Antibody variants against a family 25 carbohydrate-binding module

The starting design is an antibody Fv whose heavy chain (HC) and light chain (LC) sit across strands and loops of its target, a carbohydrate binding module family 25 domain-containing protein from Bacillota. Every structure and every effect on binding described here comes from computation, not measurement.

Target sequence: MIQGWSDTPKGVEVRPAGFNEVNIIYNGLLAKSGADQVYLHCGFGDPKNWQNVNTIKMERTQRGWESTLRMQNGMMSFCFKDSANNWDNNNGYNWTVRA

Starting design: VH: EVQLVQSGAEVKKPGSSVKVSCKASGYTFTRYPHSWVRQAPGQGLEWMGEIVLFFNETYYAQKFQGRVTITADESTSTAYMELSSLRSEDTAVYYCARTSLVSGGFPYWGQGTLVTVSS VL: NFMLTQPHSVSESPGKTVTISCTRSSGSISSSTVQWYQQRPGSAPTTVIYRDSNRPSGVPDRFSGSIDSSSNSASLTISGLKTEDEADYYCQSYDDSVIEDVFGGGTKLTVL

This is the structural model for those sequences.
Amino acid sequence: MIQGWSDTPKGVEVRPAGFNEVNIIYNGLLAKSGADQVYLHCGFGDPKNWQNVNTIKMERTQRGWESTLRMQNGMMSFCFKDSANNWDNNNGYNWTVRA
Amino acid sequence: EVQLVQSGAEVKKPGSSVKVSCKASGYTFTRYPHSWVRQAPGQGLEWMGEIVLFFNETYYAQKFQGRVTITADESTSTAYMELSSLRSEDTAVYYCARTSLVSGGFPYWGQGTLVTVSS
Amino acid sequence: NFMLTQPHSVSESPGKTVTISCTRSSGSISSSTVQWYQQRPGSAPTTVIYRDSNRPSGVPDRFSGSIDSSSNSASLTISGLKTEDEADYYCQSYDDSVIEDVFGGGTKLTVL
């Protein structure tokens, strides 16, 4: 079961989005700095050794930059990048969500 | 103060390898990507690749795929670039550079390491 | 994969204004941001413009950057030229389709 949460100071929100899916909403450092495009960069498994790494183009909505994705089993780790190769990685810790 | 200090100049023969080091200080090494950029004499800047320690990935420019290996030692805050099968056209100054999280591009550069490949 | 094309050299007199162009060969110049670097002989590059038009702290306001979507190009403009501005200048952008940073070929600025 996926639990939603938010990291409001960092501008990250995770919402359950149906069976085994999460919606990620981003309004953090890259968005505040005027990024033209934000990407969700995510991986699964060990947070120190990401597997099945993917970079997903986020959609601009009224709530911020959004993406909905299907969880794999276990832990998903993620951070954000923009179209100019800037990163928001939670001061190097990233963010995680457990399926 | 952010500093990137690179290893000294090297002279190499064709067909050999070179490994250049880049010691970081003044920041948390694992929080930022580190890139390698080279410049042949009288020529422009050429991006070679980068290492991203906060999810343990490396990315290489297509031109260097298979010849370049970028690594890091977190305990010493040091990035490395190794270029194999050296040719005379690999003679260049090799720079390490750190990206910014929000400013774009490369705000911090090492002093450069001259690698000369000659017979 | 795109290339960034700059004039090989430009020259102008002290006190005057010069503009250095950076033209993207394919895809939109606006799909990523453009940075500009100054490089003096024997030194590493330093940033003079980031994210199209922003100046880092310590860079004089006579340096400015702009984007022209109709010509698919970026420009670095240096007004009130000083002899210390004599250097090589590089534009740079990011190609997220192949995960590579791209530099322009560089422009040698001579201040006569």

Numbering is sequential along each chain, and residues without an HC or LC label belong to the target. HC Pro33, HC Phe54 and HC Phe55 gather around the target's Trp87, while HC Leu101 and HC Gly104 use their backbones to hydrogen-bond with Trp87 and Asn86, respectively. HC Arg31 reaches the loop carrying Asn89 and Asn91. The light chain covers Lys81, Ser83, Ala84 and Asn85 and extends to Tyr39 and Ser33. Each variant is compared with the working design, the best one so far.

1. What happens with HC L101Y, in CDR-H3? The swap is predicted to weaken binding greatly. HC Leu101 makes a backbone-to-backbone hydrogen bond with the target's Trp87, and with tyrosine there the complex cannot be modelled reliably. Tyrosine has the same backbone groups, so the likely difficulty is fitting its larger ring while keeping those groups aligned. The starting design remains the working design.

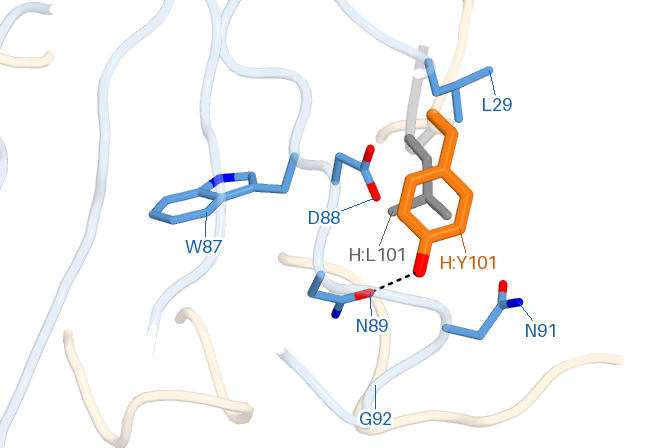
HC L101Y is shown with the old side chain in gray, the new one in orange, and target residues including Leu29, Trp87 and Asn89 in blue. In every panel, a dashed line is a polar contact in that particular model; only those that persist from model to model count as bonds in the text.

2. How does HC T99N, at the base of CDR-H3, fare? It is predicted to strengthen binding and is carried forward. The threonine has no consistent contact with the target, whereas the asparagine just reaches Asn85. LC Tyr94 and LC Asp96 also come to rest against the target's Ser83. Since the direct contact is so light, the benefit may come from a small adjustment in how the neighbouring loops sit.

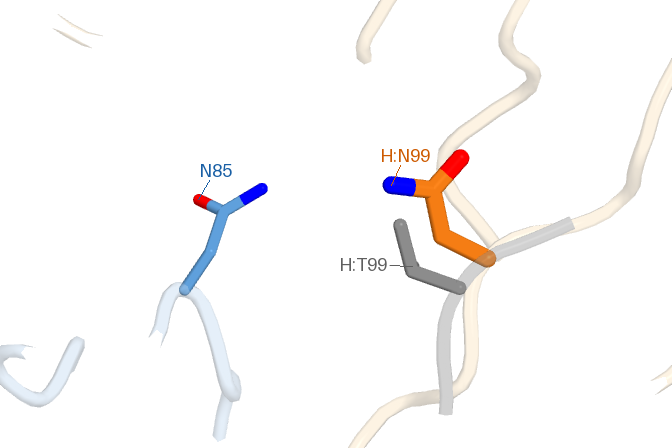
HC T99N is shown beside the target's Asn85.

3. Does LC S32T, in CDR-L1, make a difference? Predicted binding is essentially unchanged. In the working design the serine lies against the target's Ala84, and threonine does the same. The extra methyl group seems to be accommodated without adding anything useful, so serine stays.

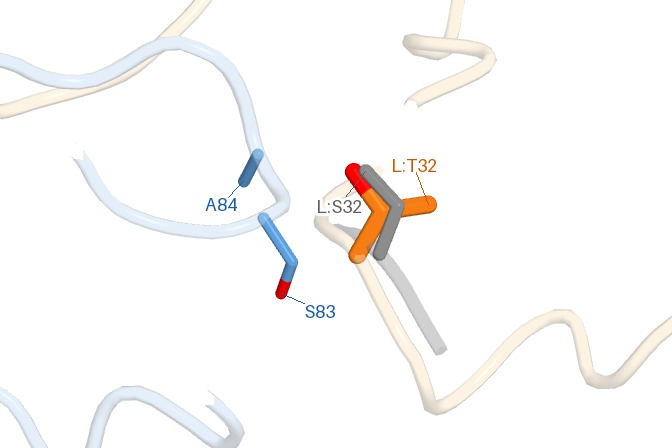
LC S32T appears with the target's Ser83 and Ala84.

4. What follows from LC Y94L, in CDR-L3? Binding is predicted to weaken sharply, and the swap is dropped. LC Tyr94 hydrogen-bonds to the target's Lys81 and lies across Ser83, Ala84 and Asn85. The leucine variant has no dependable bound arrangement. Leucine offers neither a hydroxyl nor a flat ring, and this largely polar patch may need one or both.

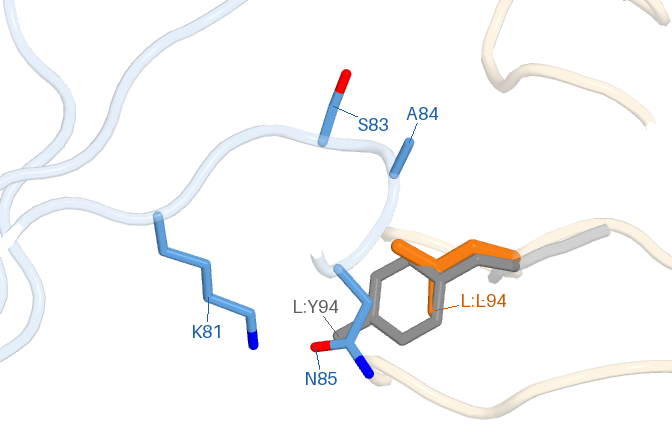
LC Y94L is laid onto the earlier design's pose, with the target's Lys81, Ser83, Ala84 and Asn85.

5. What is the effect of HC G104Q, in CDR-H3? It is predicted to weaken binding severely. The backbone of HC Gly104 hydrogen-bonds to the target's Asn86, but with glutamine the antibody can no longer be placed with confidence. Glycine permits close approach and backbone angles that other residues resist, and either property could matter here. Glycine is retained.

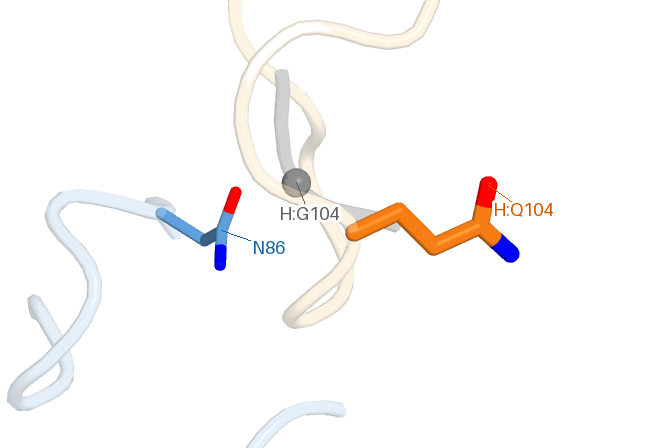
HC G104Q is drawn next to the target's Asn86.

6. How does the design respond to HC F55G, in CDR-H2? A large weakening of binding is predicted, so the working design stands. HC Phe55 nestles among the target's His41, Trp50, Cys79 and Trp87, and the glycine variant yields no trustworthy complex. Removing the side chain probably leaves this mostly aromatic surface uncovered and may loosen the loop as well.

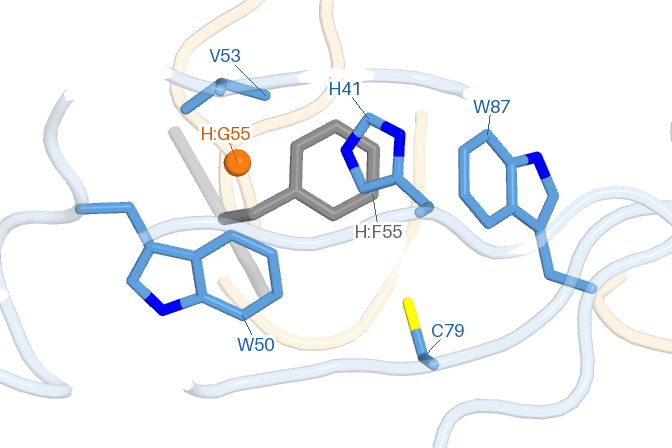
HC F55G is shown among the target's His41, Trp50, Val53, Cys79 and Trp87.

7. What about HC L101F, in CDR-H3? This swap is predicted to weaken binding greatly. In the working design, HC Leu101 keeps its backbone hydrogen bond with the target's Trp87 and leans on Asn89. Phenylalanine gives up both and meets Leu29 instead, and a new hydrogen bond from HC Ser100 to Asn86 does not make up the difference. Together with the tyrosine variant, this suggests that an aromatic ring here disturbs the backbone pairing. Leucine stays.

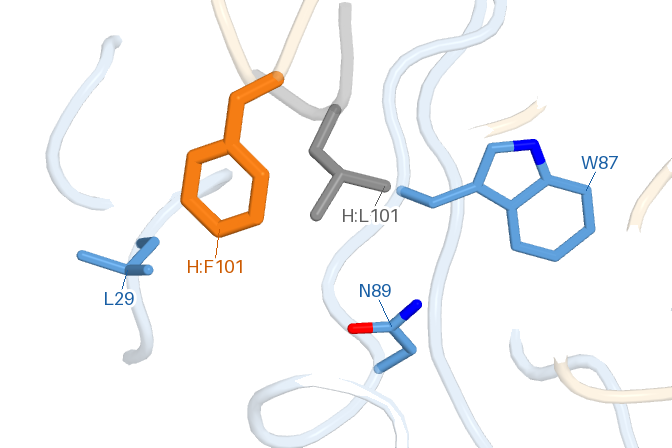
HC L101F appears with the target's Leu29, Trp87 and Asn89.

8. What does LC T33I do in CDR-L1? It is predicted to weaken binding by a wide margin and is set aside. LC Thr33 sits against the target's Ala84, while the isoleucine variant has no well-defined placement. Both side chains branch near the backbone, but isoleucine is larger and lacks the hydroxyl, so crowding or lost polarity is a plausible cause.

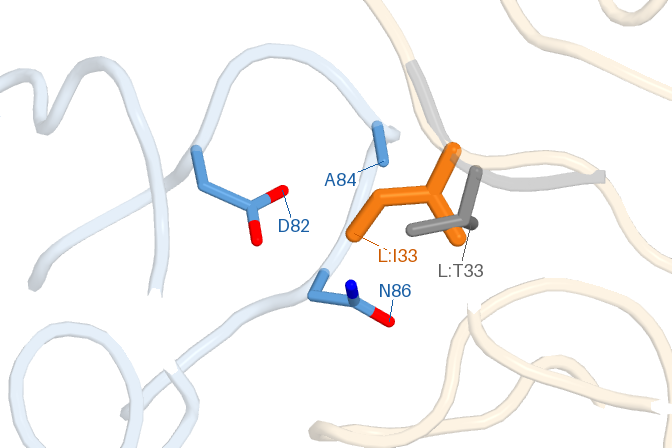
LC T33I is drawn with the target's Asp82, Ala84 and Asn86.

9. How does HC F54L, in CDR-H2, compare? Predicted binding weakens drastically. The ring of HC Phe54 lies against the target's Cys79, Trp87 and Asn89, and its backbone hydrogen-bonds to Asn94. No reliable bound structure emerges with leucine. Hydrophobic character alone appears insufficient at this position, perhaps because it takes a broad ring to span these residues. Phenylalanine is kept.

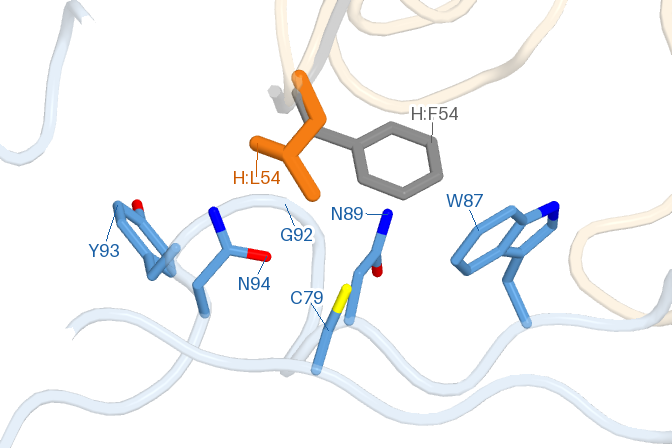
HC F54L is laid onto the earlier design's pose, with target residues including Cys79, Trp87, Asn89 and Asn94.

10. What happens when HC R31S, in CDR-H1, is combined with LC R51T, in CDR-L2? The pair is predicted to weaken binding greatly, and neither swap is kept. HC Arg31 hydrogen-bonds through its backbone to the target's Asn89 and through its side chain to the backbone of Asn91, while resting along Asn91 and Gly92. LC Arg51 hydrogen-bonds to the backbone of Ser33, in a target helix. The variant's position on the target is uncertain. Shorter side chains probably cannot reach as the arginines do, but the loss cannot be assigned to either swap alone.

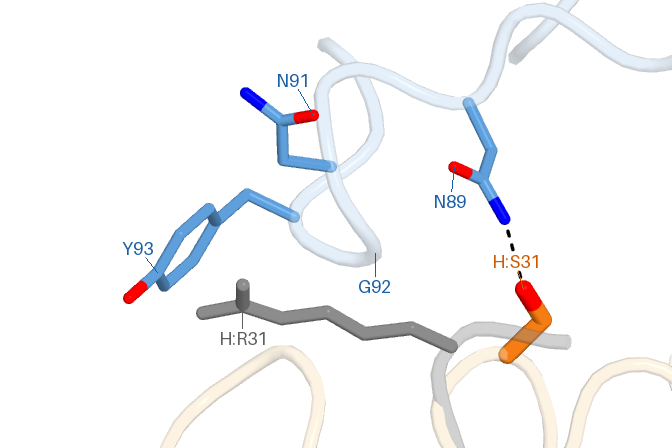
HC R31S is shown with the target's Asn89, Asn91, Gly92 and Tyr93.

11. Does HC S103I, in CDR-H3, alter the picture? Binding is predicted to stay about the same, so serine remains. The backbone of HC Ser103 hydrogen-bonds to the target's Asn86 in the working design, whereas isoleucine only grazes that residue. This bond seems dispensable, possibly because HC Gly104 also holds Asn86.

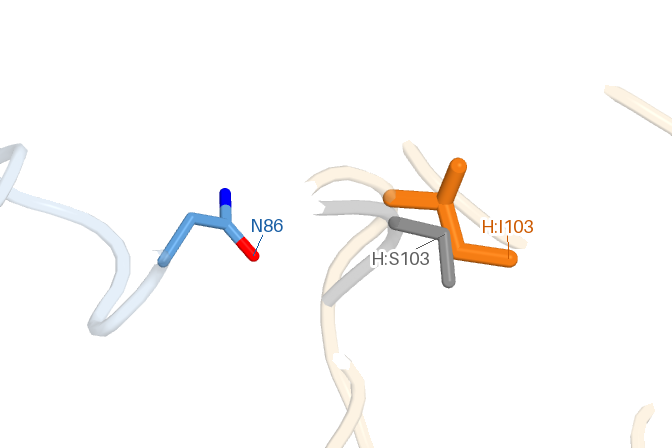
HC S103I appears beside the target's Asn86.

12. What comes of HC F55I, in CDR-H2? It is predicted to strengthen binding greatly and joins the working design. Isoleucine keeps the phenylalanine's contacts with the target's His41, Trp50 and Trp87, though not with Cys79. HC Leu101 now also presses against Trp87, while HC Phe54 loses touch with Cys79 and HC Asn56 loses its hydrogen bond to the backbone of Lys48. These contacts alone do not explain so large a gain. Given the glycine result, one reading is that the site needs hydrophobic bulk but fits a compact, branched side chain better than a ring.

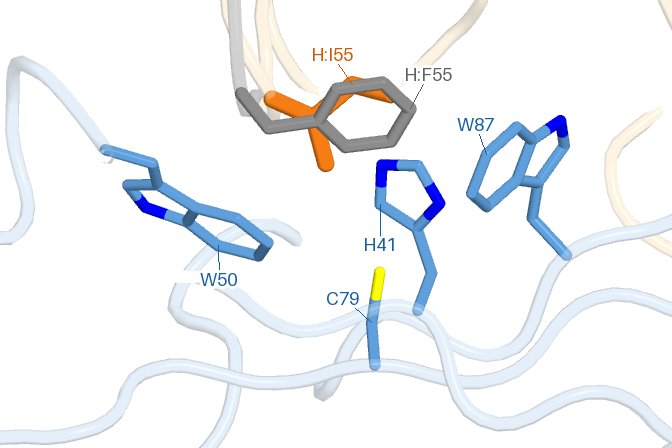
HC F55I is drawn among the target's His41, Trp50, Cys79 and Trp87.

13. What is the result of HC Y59G, further along CDR-H2? No appreciable change in binding is predicted. HC Tyr59 only brushes the target's His41, and glycine makes no lasting contact. Even a large side chain can apparently contribute little when it lies at the fringe of the interface. The working design keeps its tyrosine.

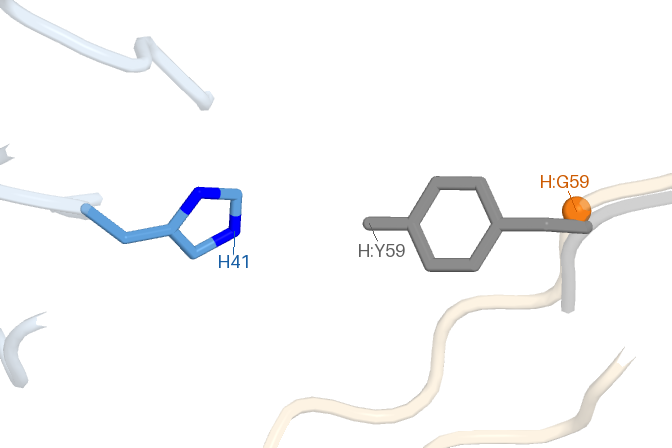
HC Y59G is shown near the target's His41.

14. How do HC N56S, in CDR-H2, and LC Y94T, in CDR-L3, fare together? They are predicted to weaken binding sharply and are both dropped. HC Asn56 skims the target's Lys48 and Asn49, and serine skims only Lys48. Threonine in place of LC Tyr94 keeps the Ala84 contact but loses the hydrogen bond to Lys81 and the packing against Ser83 and Asn85. Elsewhere, LC Arg51 gains packing against Ser33. The lost contacts and the earlier LC Y94L result make the tyrosine's removal the likelier cause, although this variant does not separate the swaps.

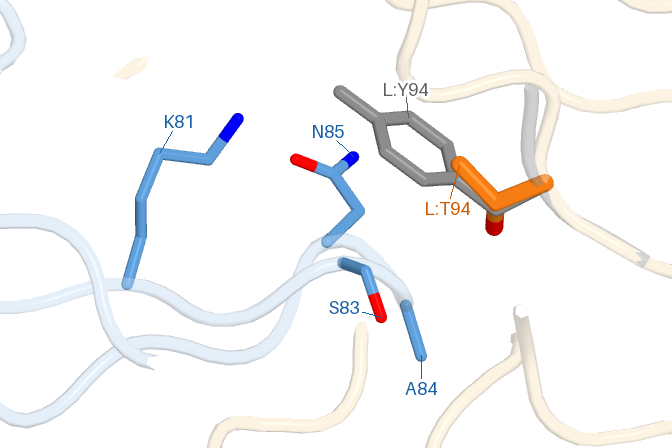
LC Y94T appears with the target's Lys81, Ser83, Ala84 and Asn85.

15. What does pairing HC R31K, in CDR-H1, with LC I99L, in CDR-L3, do? Binding is predicted to strengthen, and both swaps are carried forward. Lysine preserves the backbone hydrogen bond to the target's Asn89 and still lies along Asn91. It hydrogen-bonds to the side chain of Asn91, where arginine bonds to the backbone, and it no longer contacts Gly92. LC Leu99, like the isoleucine it replaces, makes only glancing contact with Lys81. A long, positively charged side chain seems to suit the asparagine-rich loop, but neither swap can be credited separately.

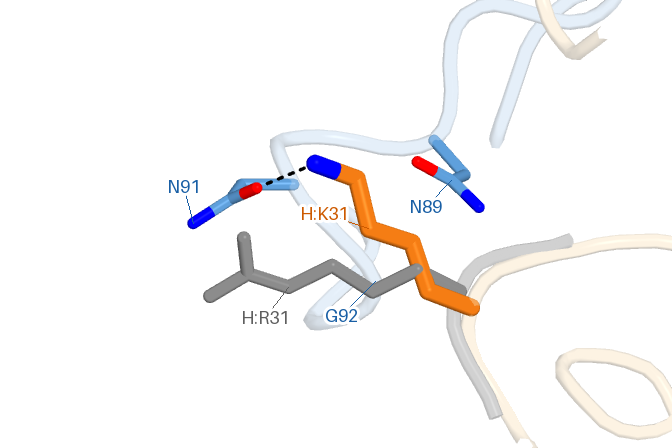
HC R31K is drawn with the target's Asn89, Asn91 and Gly92.

16. What about HC S103K, in CDR-H3? Predicted binding holds roughly level, and the swap is not adopted. The serine's backbone hydrogen bond to the target's Asn86 gives way to a faint contact, as it does with isoleucine. Similar results for a hydrophobic and a charged replacement suggest that the target asks little of this side chain.

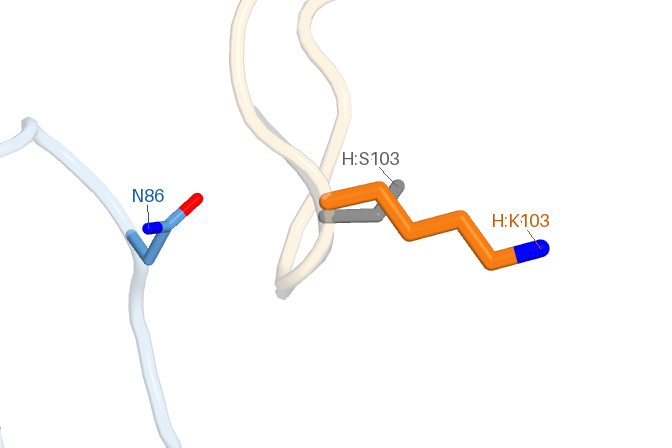
HC S103K is shown next to the target's Asn86.

17. How does LC L99W, in CDR-L3, affect the design? It is predicted to leave binding much as it is. LC Leu99 scarcely reaches the target's Lys81, whereas tryptophan lies against Tyr39, Thr55 and Lys81, and LC Tyr94 gains a hydrogen bond to Asn85. The added contacts bring no clear benefit, perhaps because burying polar groups or fixing a bulky ring in place offsets them. Leucine stays.

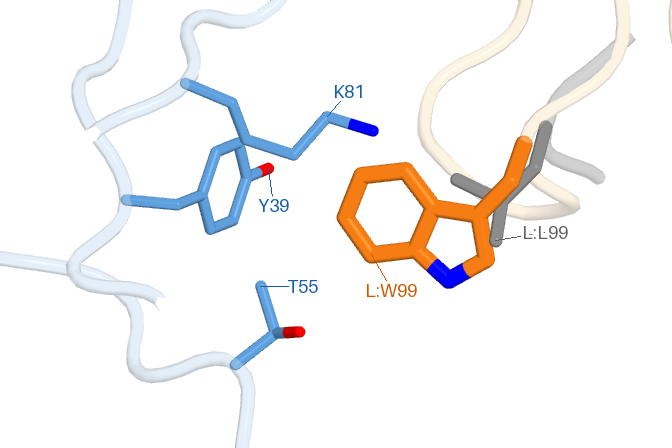
LC L99W appears with the target's Tyr39, Thr55 and Lys81.

18. What follows from LC D101Y, in CDR-L3? Binding is predicted to be about unchanged, so aspartate is retained. LC Asp101 makes only marginal contact with the target's Asn85, while tyrosine both hydrogen-bonds to it and rests against it. LC Tyr94 also gains a hydrogen bond to Asn85 but loses the one to Lys81. In addition, HC Leu101 loses its packing against Trp87, and HC Ser103 its backbone bond to Asn86. The gains and losses appear to cancel.

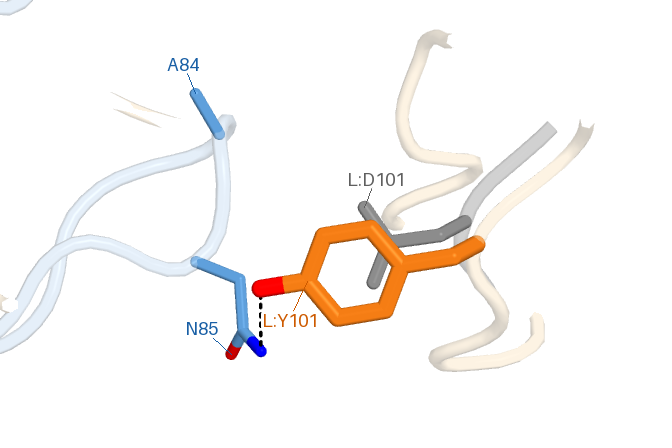
LC D101Y is drawn with the target's Ala84 and Asn85.

The best design overall is variant 15, which carries HC R31K, HC F55I, HC T99N and LC I99L. It is predicted to bind far more strongly than the starting design, and its interface is modelled with confidence.

Final design: VH: EVQLVQSGAEVKKPGSSVKVSCKASGYTFTKYPHSWVRQAPGQGLEWMGEIVLFINETYYAQKFQGRVTITADESTSTAYMELSSLRSEDTAVYYCARNSLVSGGFPYWGQGTLVTVSS VL: NFMLTQPHSVSESPGKTVTISCTRSSGSISSSTVQWYQQRPGSAPTTVIYRDSNRPSGVPDRFSGSIDSSSNSASLTISGLKTEDEADYYCQSYDDSVLEDVFGGGTKLTVL

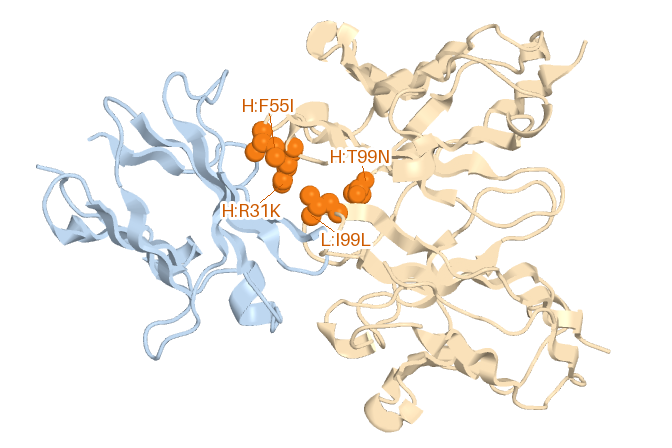
The whole final complex is shown with the target in pale blue, the binder in pale orange, and the side chains that differ from the start as orange spheres.

The predictions favor a binder that surrounds the target's Trp87 with hydrophobic side chains of particular shapes. HC Phe54 supplies a ring, HC Ile55 a compact branched group that also meets His41 and Trp50, and HC Leu101 an aliphatic side chain compatible with backbone pairing. HC Val52 lies against Trp87 as well.

Around this core, the favored contacts are largely polar. LC Tyr94 offers a hydroxyl to Lys81 and a ring to the stretch from Ser83 to Asn85, the small LC Thr33 sits against Ala84, and HC Gly104 brings its backbone to Asn86. HC Asn99 is preferred to threonine near Asn85, and the long HC Lys31, assessed only together with LC Leu99, engages Asn89 and Asn91. The final model also has hydrogen bonds from HC Glu50 to Asn85, HC Asn56 to the Lys48 backbone, HC Glu57 to His41 and LC Asp96 to Tyr39.

The predictions argue against aromatic rings at HC 101, leucine at HC 54, glycine at HC 55, added bulk at HC 104 or LC 33, removing the tyrosine at LC 94, and shortening HC 31 and LC 51 together. The single swaps at HC 59, HC 103, LC 32, LC 99 and LC 101 change little, even when they add contacts, so predicted binding seems to depend more on fit at the core than on extra contact at the edges.